Substitutions in an antibody Fv against an XRE family regulator

The surface this antibody covers has two parts: an aromatic stretch of helix, and a more polar loop with its flanking helix ends. It belongs to an XRE family transcriptional regulator from Campylobacterales.

Target sequence: MDTKAFKIKLIEAGLNNQEFAKLSGLNPKSITNWNQEGKFPPAWVEPFLDFYTKAKKYDNLIAAYPKLAQ

Starting Fv: VH: QVQLQQSGPGLVKPSQTLSLTCAISGDSISFYFPFWNWIRQSPSRGLEWLGRILVGSGVFNDYALSVKSRITINPDTSKNQFSLQLNSVTPEDTAVYYCARMRFGGGMRIDIWGQGTLVTVSS VL: DIQMTQSPSSLSASVGDRVTITCRASQTIFGELAWYQQKPGKAPKLLIYAADNLQSGVPSRFSGSGSGTDFTLTISSLQPEDFATYYCQQHYDGITFGQGTKVEIK

The two are predicted to dock like this:
């Protein structure tokens, strides 16, 4: 996943870099380092953000329609 | 109180498959997206990370290069468990095996370990 | 692959001594480092995460410091129950552990 794709995945998750750092427990400088030439987010970052975004959409749906949680 | 309880045989013959299970209590395998790890320890190699999974709408696997051709880690979400299978074992795979939770939030860390299982690979 | 080198490999100290263990990474890991304590026959126990954060329930005599490549675990006043082996661990790129430092009480 390149840097542009990472930024798009963050937006889809409703996160900025600082919120992602807090959520993941990574040092913010580690995340900034991913913007350097030849640097990319680790392979786990993309599936993590995809899973987080889907889980967040499910929670929003349940909040709107509580009967679905039963 | 989160606990990891390991099970599986402690004696495995060379060329066979080492198979262990880690049962999770007090936490969900998929909730809050922790990494679930297998780590082993031997006198010759010390602590050695083998691999991890991340469970959500799908499963992400991340395996150490040294074992990638032989290892499989699978979740069983209905039982709230995950497993280790290590194929084609040799006596060099003799170690204490641990399952472990790596959590996020405030700093990535391995905060809960299973009790450990000594697996001896011997004829 | 990021190698983690601990120093010393072993040490002996008296109750009440200040003990310092170092860990060096083969490349920068920023602050992506944890420290663990292991007693014989037991699983490792988390002490410090993110280089300097004390895990809940860990005595305040334990502290961590450092960033980049050089990290230190300090026990300010060694207690009899601190006899153990100590490991550093990085998670910046993959996961690797140091070789351990055995602390023996005189």
């Amino acid at each position: 996943m390149d840097t542009k794709a990472f930024k798009i995945k963050l937006i889809e998750a409703g996160l900025n870099n600082q919120e992602f750092a807090k959520l993941s427990g990574l040092n913010p400088k580690s995340i900034t380092n991913w913007n350097q030439e030849g640097k990319f987010p680790p392979a786990w970052v993309e599936p993590f953000l995809d899973f987080y975004t889907k889980a967040k959409k499910y929670d929003n749906l349940i909040a709107a329609y509580p009967k679905l949680a039963q | 109180q989160v606990q990891l309880q390991q099970s599986g045989p402690g004696l495995v013959k060379p060329s066979q498959t080492l198979s262990l299970t880690c049962a999770i209590s007090g936490d969900s395998i998929s909730f809050y997206f922790p990494f679930w790890n297998w780590i082993r320890q031997s006198p010759s190699r010390g602590l050695e990370w083998l691999g991890r999974i991340l469970v959500g709408s799908g499963v992400f696997n991340d395996y150490a290069l040294s074992v990638k051709s032989r290892i499989t880690i699978n979740p069983d979400t209905s039982k709230n468990q995950f497993s280790l299978q290590l194929n084609s074992v040799t006596p060099e795979d003799t170690a204490v095996y641990y399952c472990a939770r790596m959590r996020f939030g405030g700093g990535m860390r391995i905060d809960i370990w299973g009790q450990g299982t000594l697996v001896t690979v011997s004829s | 692959d990021i190698q983690m080198t601990q120093s010393p490999s072993s040490l002996s100290a008296s109750v009440g001594d200040r003990v310092t263990i170092t860990c060096r990474a083969s490349q920068t890991i920023f602050g992506e480092l944890a420290w663990y304590q292991q007693k014989p026959g037991k699983a490792p126990k988390l002490l410090i995460y993110a280089a300097d954060n004390l895990q809940s329930g860990v005595p305040s005599r334990f502290s961590g410091s450092g960033s980049g490549t050089d990290f230190t675990l300090t026990i300010s006043s060694l207690q009899p129950e601190d006899f153990a082996t100590y490991y550093c661990q990085q998670h910046y790129d993959g996961i690797t552990f140091g070789q351990g430092t055995k602390v023996e009480i005189k």

Numbering runs sequentially along each chain and follows no antibody scheme. Initially, heavy Phe33, Phe35, Leu54, Phe60 and Phe104 cover the patch around target Trp44, Phe48, Phe51 and Tyr52, while the light chain meets the target between Leu26 and Asn33. Each mutant is made from the best design so far, the incumbent, and compared with it. All structures and outcomes are computed, and none has been checked by experiment.

The first mutant has tryptophan in place of heavy Ser57, which grazes target Phe51 and Lys54, and tyrosine in place of heavy Gly107, which grazes target Gly25. Through these substitutions, predicted affinity falls. No reliable pose emerges, though the added rings may be too bulky.

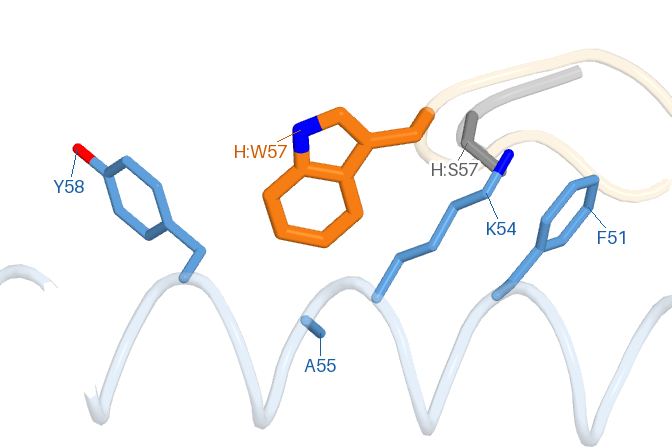
Tryptophan in place of heavy Ser57 near target Phe51 and Lys54, with the old side chain gray, the new orange and target residues blue. Each close-up shows one of several predicted models, with close polar atoms joined by dashes; the text follows the consensus of the predictions, so the two can differ.

Next come proline in place of heavy Phe60, which rests on target Ala43, Trp44 and Pro47, and arginine in place of heavy Met108, which contacts target Leu26 and Trp44. Against the target, this mutant is predicted to perform worse than the incumbent. Its placement is uncertain, but removing hydrophobic cover from target Trp44 is a plausible cost.

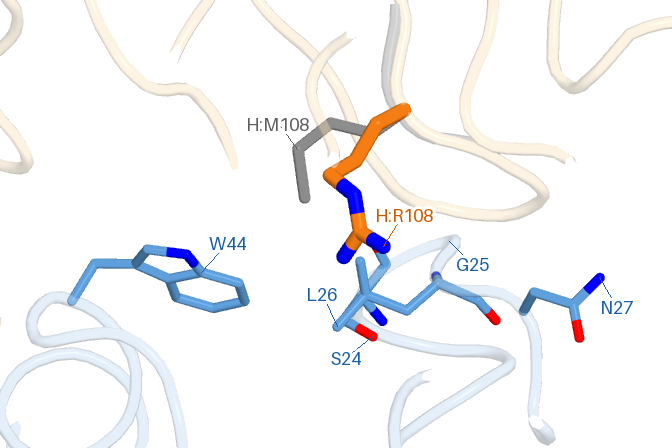
Arginine in place of heavy Met108, laid onto the earlier pose beside target Leu26 and Trp44.

Another pair puts tyrosine in place of heavy Gly56, which brushes target Phe51, and tryptophan in place of heavy Phe104, which lies against target Ser24, Trp44 and Phe48. With both, modelled binding comes out weaker than the incumbent's. Crowding is possible, but there is no dependable structure to show it.

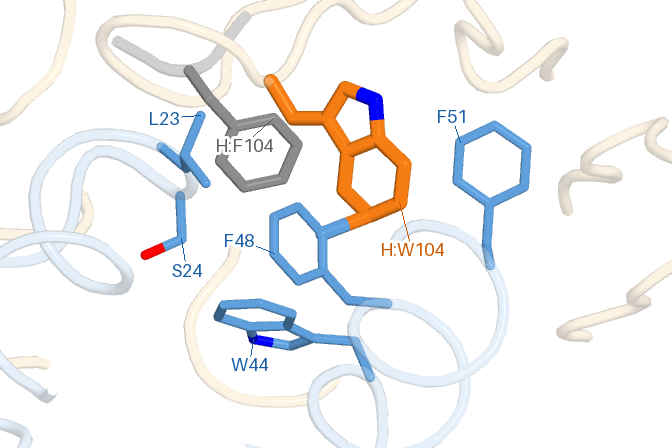
Tryptophan in place of heavy Phe104, near target Ser24, Trp44 and Phe48.

A single substitution puts glutamine in place of heavy Met108, the CDR-H3 residue against target Leu26 and Trp44. Through this change, predicted affinity rises, and the mutant becomes the incumbent. Heavy Gln108 lies against target Gly25 and Leu26, hydrogen bonds to the backbone of target Ser24, and pairs its own backbone with that of target Gly25. Its Trp44 contact goes, as does a backbone bond between heavy Gly105 and target Leu23. An amide probably suits this spot because it can satisfy exposed backbone groups.

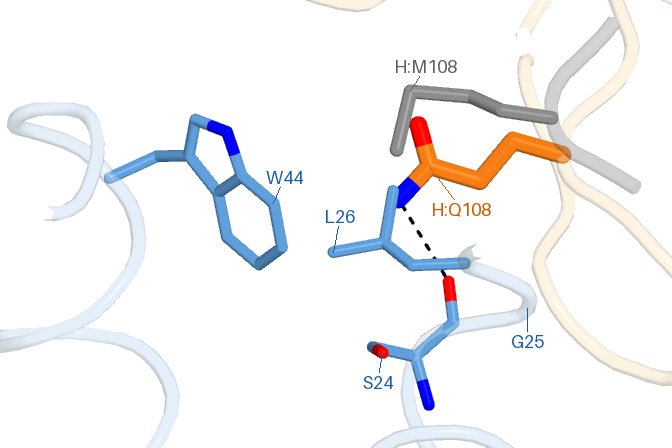
Glutamine in place of heavy Met108, near target Ser24, Gly25 and Leu26.

The next mutant has leucine in place of heavy Phe33, which contacts target Phe48, Phe51, Tyr52 and Ala55, and phenylalanine in place of heavy Gly56, at the edge of target Phe51. It is predicted to perform far worse than the incumbent. Without a trustworthy pose, the loss of a well-seated ring and the added bulk both remain possible causes.

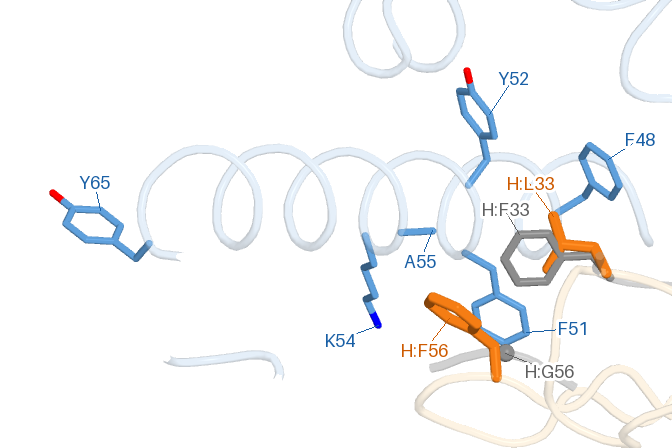
Leucine in place of heavy Phe33 and phenylalanine in place of heavy Gly56, near target Phe48, Phe51 and Tyr52.

Isoleucine in place of heavy Tyr32, which has no consistent target contact, accompanies asparagine in place of light Phe30, which leans on target Lys29, Ser30 and Asn33. With these, computed binding comes out stronger than the incumbent's, and both are carried forward. Heavy Ile32 reaches target Tyr52. Light Asn30 touches target Asn27 and Lys29, with a backbone hydrogen bond to Asn27 and a hydrogen bond to target Ser30. Meanwhile, heavy Phe33 trades target Phe51 and Ala55 for Leu23, and heavy Gln108 leaves target Leu26. The gain could come from the new packing, the better polar match, or both.

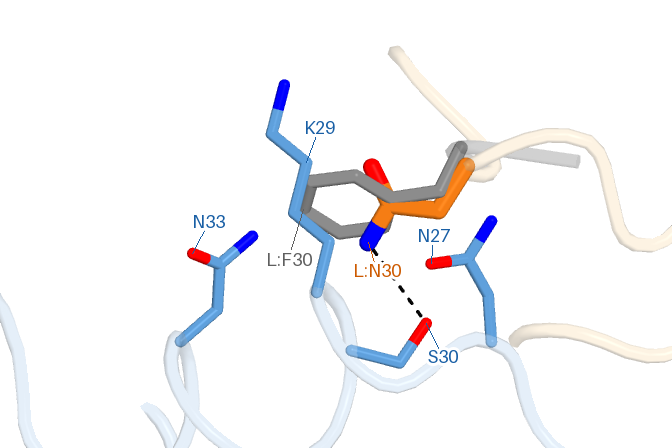
Asparagine in place of light Phe30, near target Asn27, Lys29 and Ser30.

Isoleucine in place of heavy Phe60 changes the side chain lying over target Ala43, Trp44 and Pro47. Through this substitution alone, predicted affinity falls sharply. The complex cannot be placed reliably, but a flat ring probably fits tryptophan and proline surfaces in a way a short, branched chain cannot.

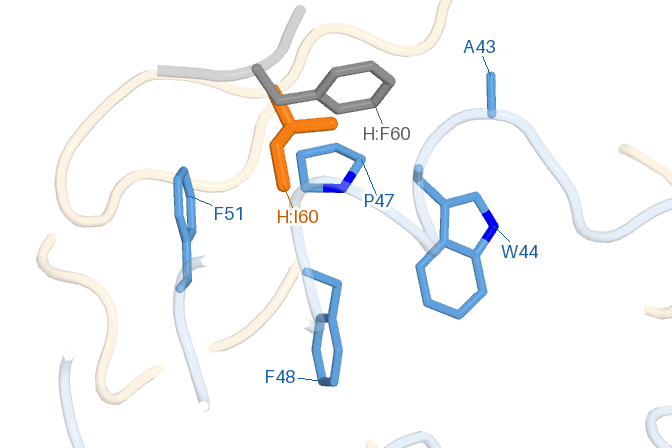
Isoleucine in place of heavy Phe60, near target Ala43, Trp44 and Pro47.

Isoleucine then goes in place of heavy Gln108, which hydrogen bonds to the target backbone at Ser24 and Gly25. Against the target, this mutant is expected to perform worse than the incumbent. Heavy Ile108 contacts target Gly25, Leu26 and Trp44, and heavy Gly105 regains its bond to target Leu23, much as with the original methionine. This suggests that glutamine's hydrogen bonds are worth more here than hydrophobic contact.

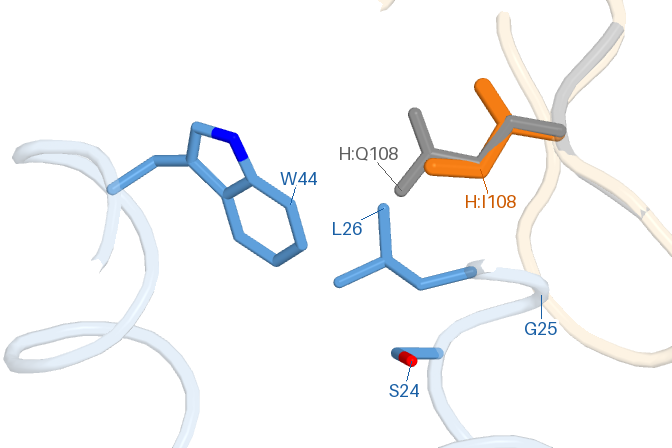
Isoleucine in place of heavy Gln108, near target Gly25, Leu26 and Trp44.

Another mutant has leucine in place of both heavy Phe104, now against target Ser24 and Phe48, and light Glu32, which hydrogen bonds to target Ser30 and the Asn27 backbone. With this pair, modelled binding comes out far weaker than the incumbent's. The pose is unresolved. Leucine cannot make the glutamate's hydrogen bonds, which may account for part of the loss.

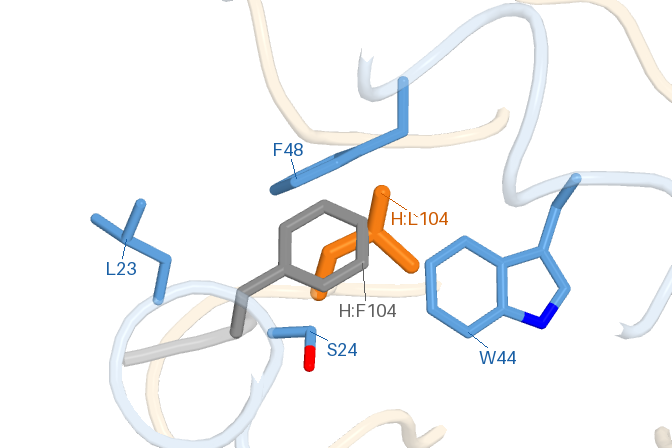
Leucine in place of heavy Phe104, near target Ser24, Trp44 and Phe48.

Tyrosine goes in place of both heavy Phe33, which meets target Leu23, Phe48 and Tyr52, and heavy Leu54, which meets target Phe48 and Phe51. Through these changes, predicted affinity drops steeply. No convincing arrangement appears. This hydrophobic patch may resist buried hydroxyls, or lack room for a ring at heavy position 54.

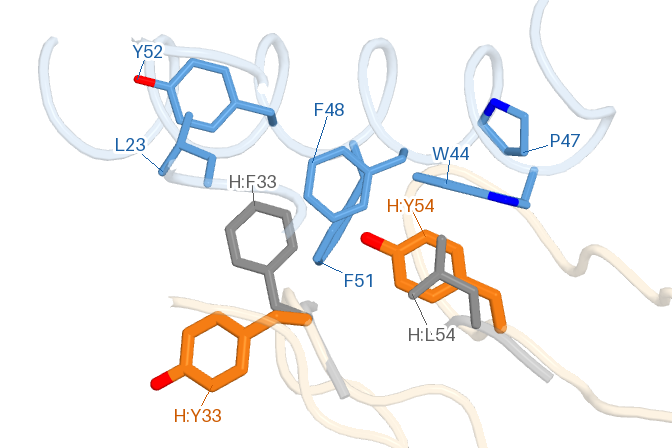
Tyrosines in place of heavy Phe33 and Leu54, near target Phe48, Phe51 and Tyr52.

Valine in place of heavy Gly58, which skims target Phe51, joins glutamate in place of heavy Gly106, which skims target Lys22. This mutant is predicted to perform far worse than the incumbent. It yields no reliable pose, despite offering the lysine an opposite charge. Either loop may need the small size or backbone freedom of glycine.

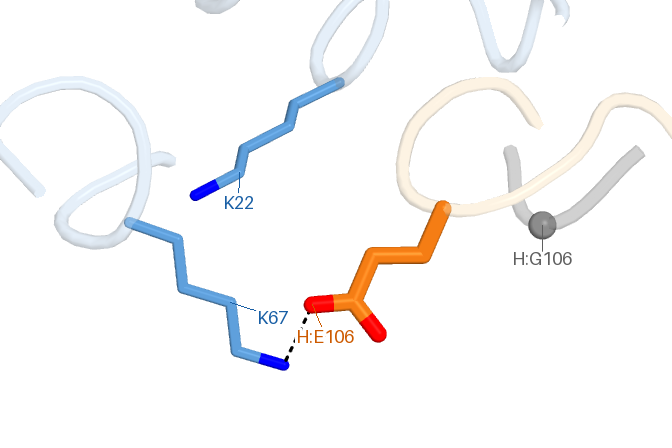
Glutamate in place of heavy Gly106, near target Lys22 and Lys67.

Tyrosine next goes in place of both heavy Gly56, beside target Phe51, and light Glu32, the hydrogen-bond partner of target Asn27 and Ser30. With these, computed binding comes out much weaker than the incumbent's. The new contacts cannot be assigned. Both positions have featured in earlier losses, but never alone, so either could be responsible.

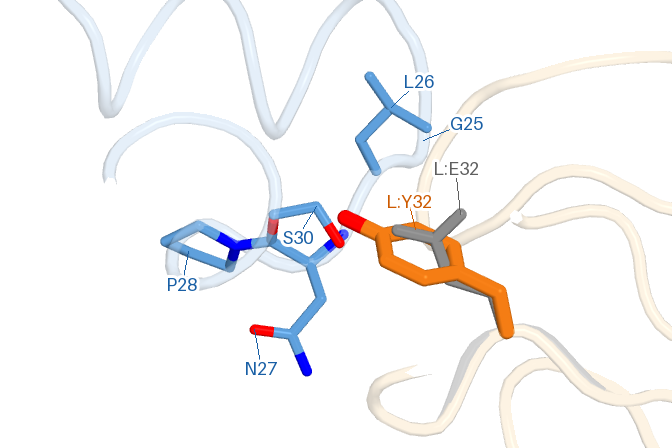
Tyrosine in place of light Glu32, laid onto the earlier pose beside target Asn27 and Ser30.

Serine in place of heavy Ile32, which rests on target Tyr52, comes with alanine in place of heavy Gly56, which just reaches target Phe51. Through this pair, predicted affinity falls a long way. Heavy Ser32 holds no lasting contact, heavy Ala56 presses on target Phe51, and heavy Phe33 shifts from target Leu23 back to Phe51. Losing the isoleucine's packing may matter, and even a methyl group at heavy position 56 may disturb the fit.

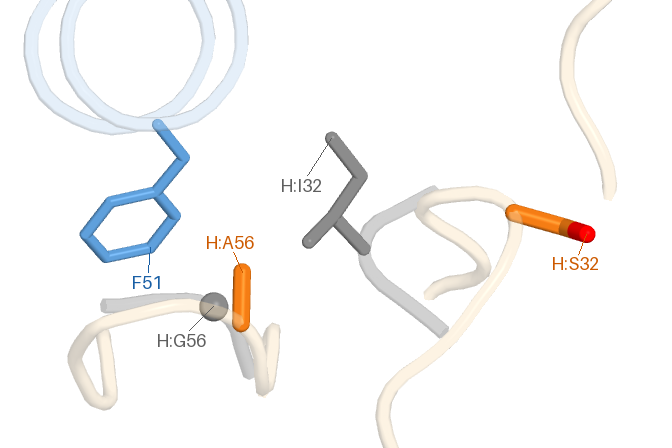
Serine in place of heavy Ile32 and alanine in place of heavy Gly56, with target Phe51 and the earlier binder laid onto the new pose.

Tryptophan goes in place of both heavy Ser57, now touching target Lys54, and light Asn30, which engages target Asn27, Lys29 and Ser30. Against the target, this mutant is expected to perform worse than the incumbent. Heavy Trp57 covers target Phe51, Lys54 and Ala55, while light Trp30 covers target Asn27, Lys29, Ser30 and Asn33 without the asparagine's hydrogen bonds. Light Glu32 gains target Leu26, and heavy Phe33 loses target Leu23. Broader contact apparently fails to repay what is lost.

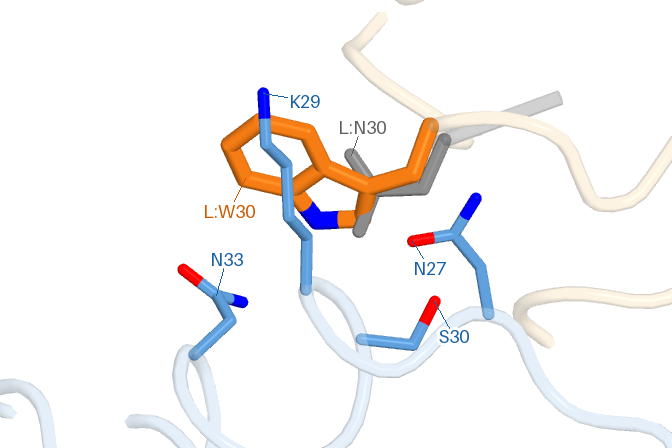
Tryptophan in place of light Asn30, near target Asn27, Lys29, Ser30 and Asn33.

Methionine in place of heavy Phe104, which sits against target Ser24 and Phe48, accompanies histidine in place of light Tyr92, which now only brushes target Ser30 and Lys39. With these, modelled binding comes out stronger, and the mutant becomes the incumbent. Heavy Met104 keeps the ring's contacts, adds target Trp44 and forms a backbone hydrogen bond with target Gly25. Light His92 hydrogen bonds to target Ser30, the backbones of heavy Gly106 and target Lys22 pair up, and light Glu32 touches target Leu26. Methionine's flexibility may let CDR-H3 settle closer, although the histidine could equally explain the gain.

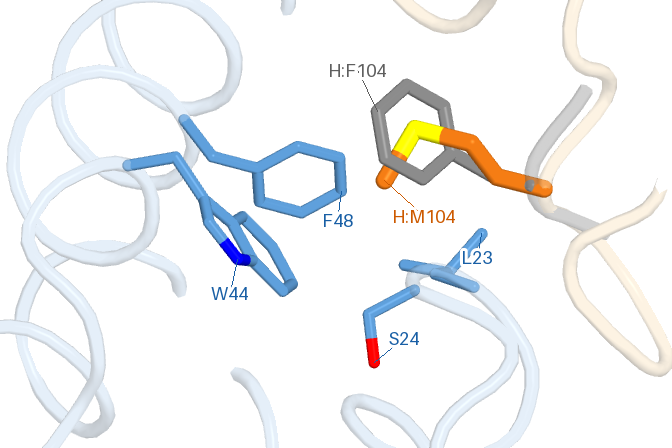
Methionine in place of heavy Phe104, near target Ser24, Trp44 and Phe48.

Isoleucine in place of heavy Gly105, which grazes target Lys22 and Leu23, comes with valine in place of light Ile95, which has no consistent target contact. Through these substitutions, predicted affinity holds about steady, and the incumbent stays. Heavy Ile105 rests on target Leu23, while light Val95 remains disengaged. The added contact brings no evident benefit.

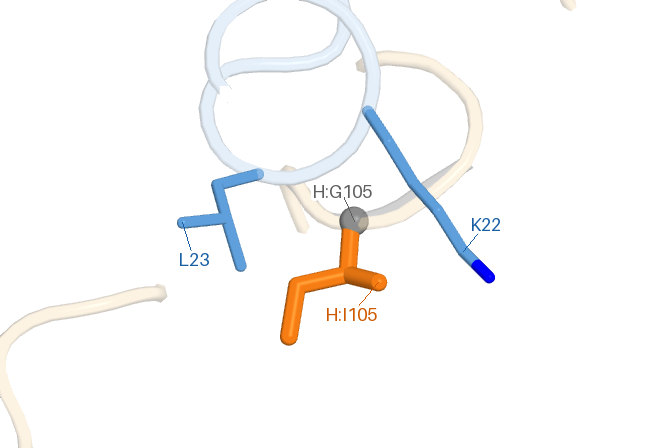
Isoleucine in place of heavy Gly105, near target Lys22 and Leu23.

The best design overall carries heavy Ile32, Met104 and Gln108 with light Asn30 and His92. It is predicted to bind far better than the starting Fv, and its interface is modelled with confidence.

Final Fv: VH: QVQLQQSGPGLVKPSQTLSLTCAISGDSISFIFPFWNWIRQSPSRGLEWLGRILVGSGVFNDYALSVKSRITINPDTSKNQFSLQLNSVTPEDTAVYYCARMRMGGGQRIDIWGQGTLVTVSS VL: DIQMTQSPSSLSASVGDRVTITCRASQTINGELAWYQQKPGKAPKLLIYAADNLQSGVPSRFSGSGSGTDFTLTISSLQPEDFATYYCQQHHDGITFGQGTKVEIK

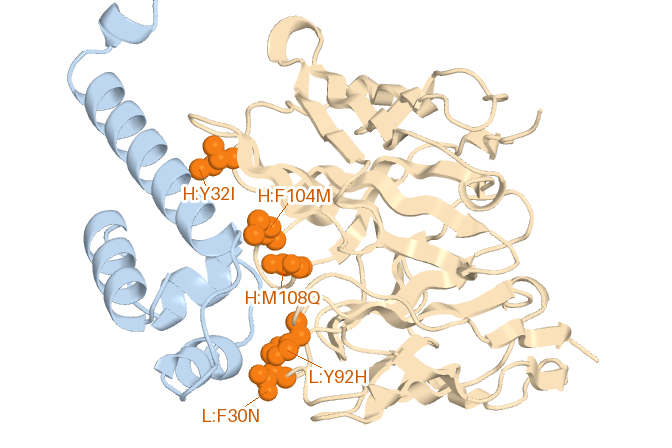
The whole final complex, with the target pale blue, the binder pale orange and side chains that differ from the start as orange spheres.

On this target's aromatic patch, the predictions favor hydrophobic side chains: heavy Ile32 and Phe33 at target Tyr52, heavy Leu54 at target Phe48 and Phe51, and heavy Phe35, Phe60 and the flexible Met104 around target Trp44. The case for a ring is clearest at heavy position 60, where isoleucine alone is very costly.

Along the target's Lys22 to Ser30 stretch, they favor hydrogen-bond partners. Heavy Gln108 has the most direct support, and light Asn30, Glu32 and His92 converge on target Ser30. Mutants that exchange such partners for hydrophobic or bulky aromatic residues are predicted to bind less well. On the less certain evidence of paired substitutions, the predictions also favor keeping heavy Gly56, Ser57, Gly58, Gly106 and Gly107 small, and avoiding tyrosine at heavy positions 33 and 54.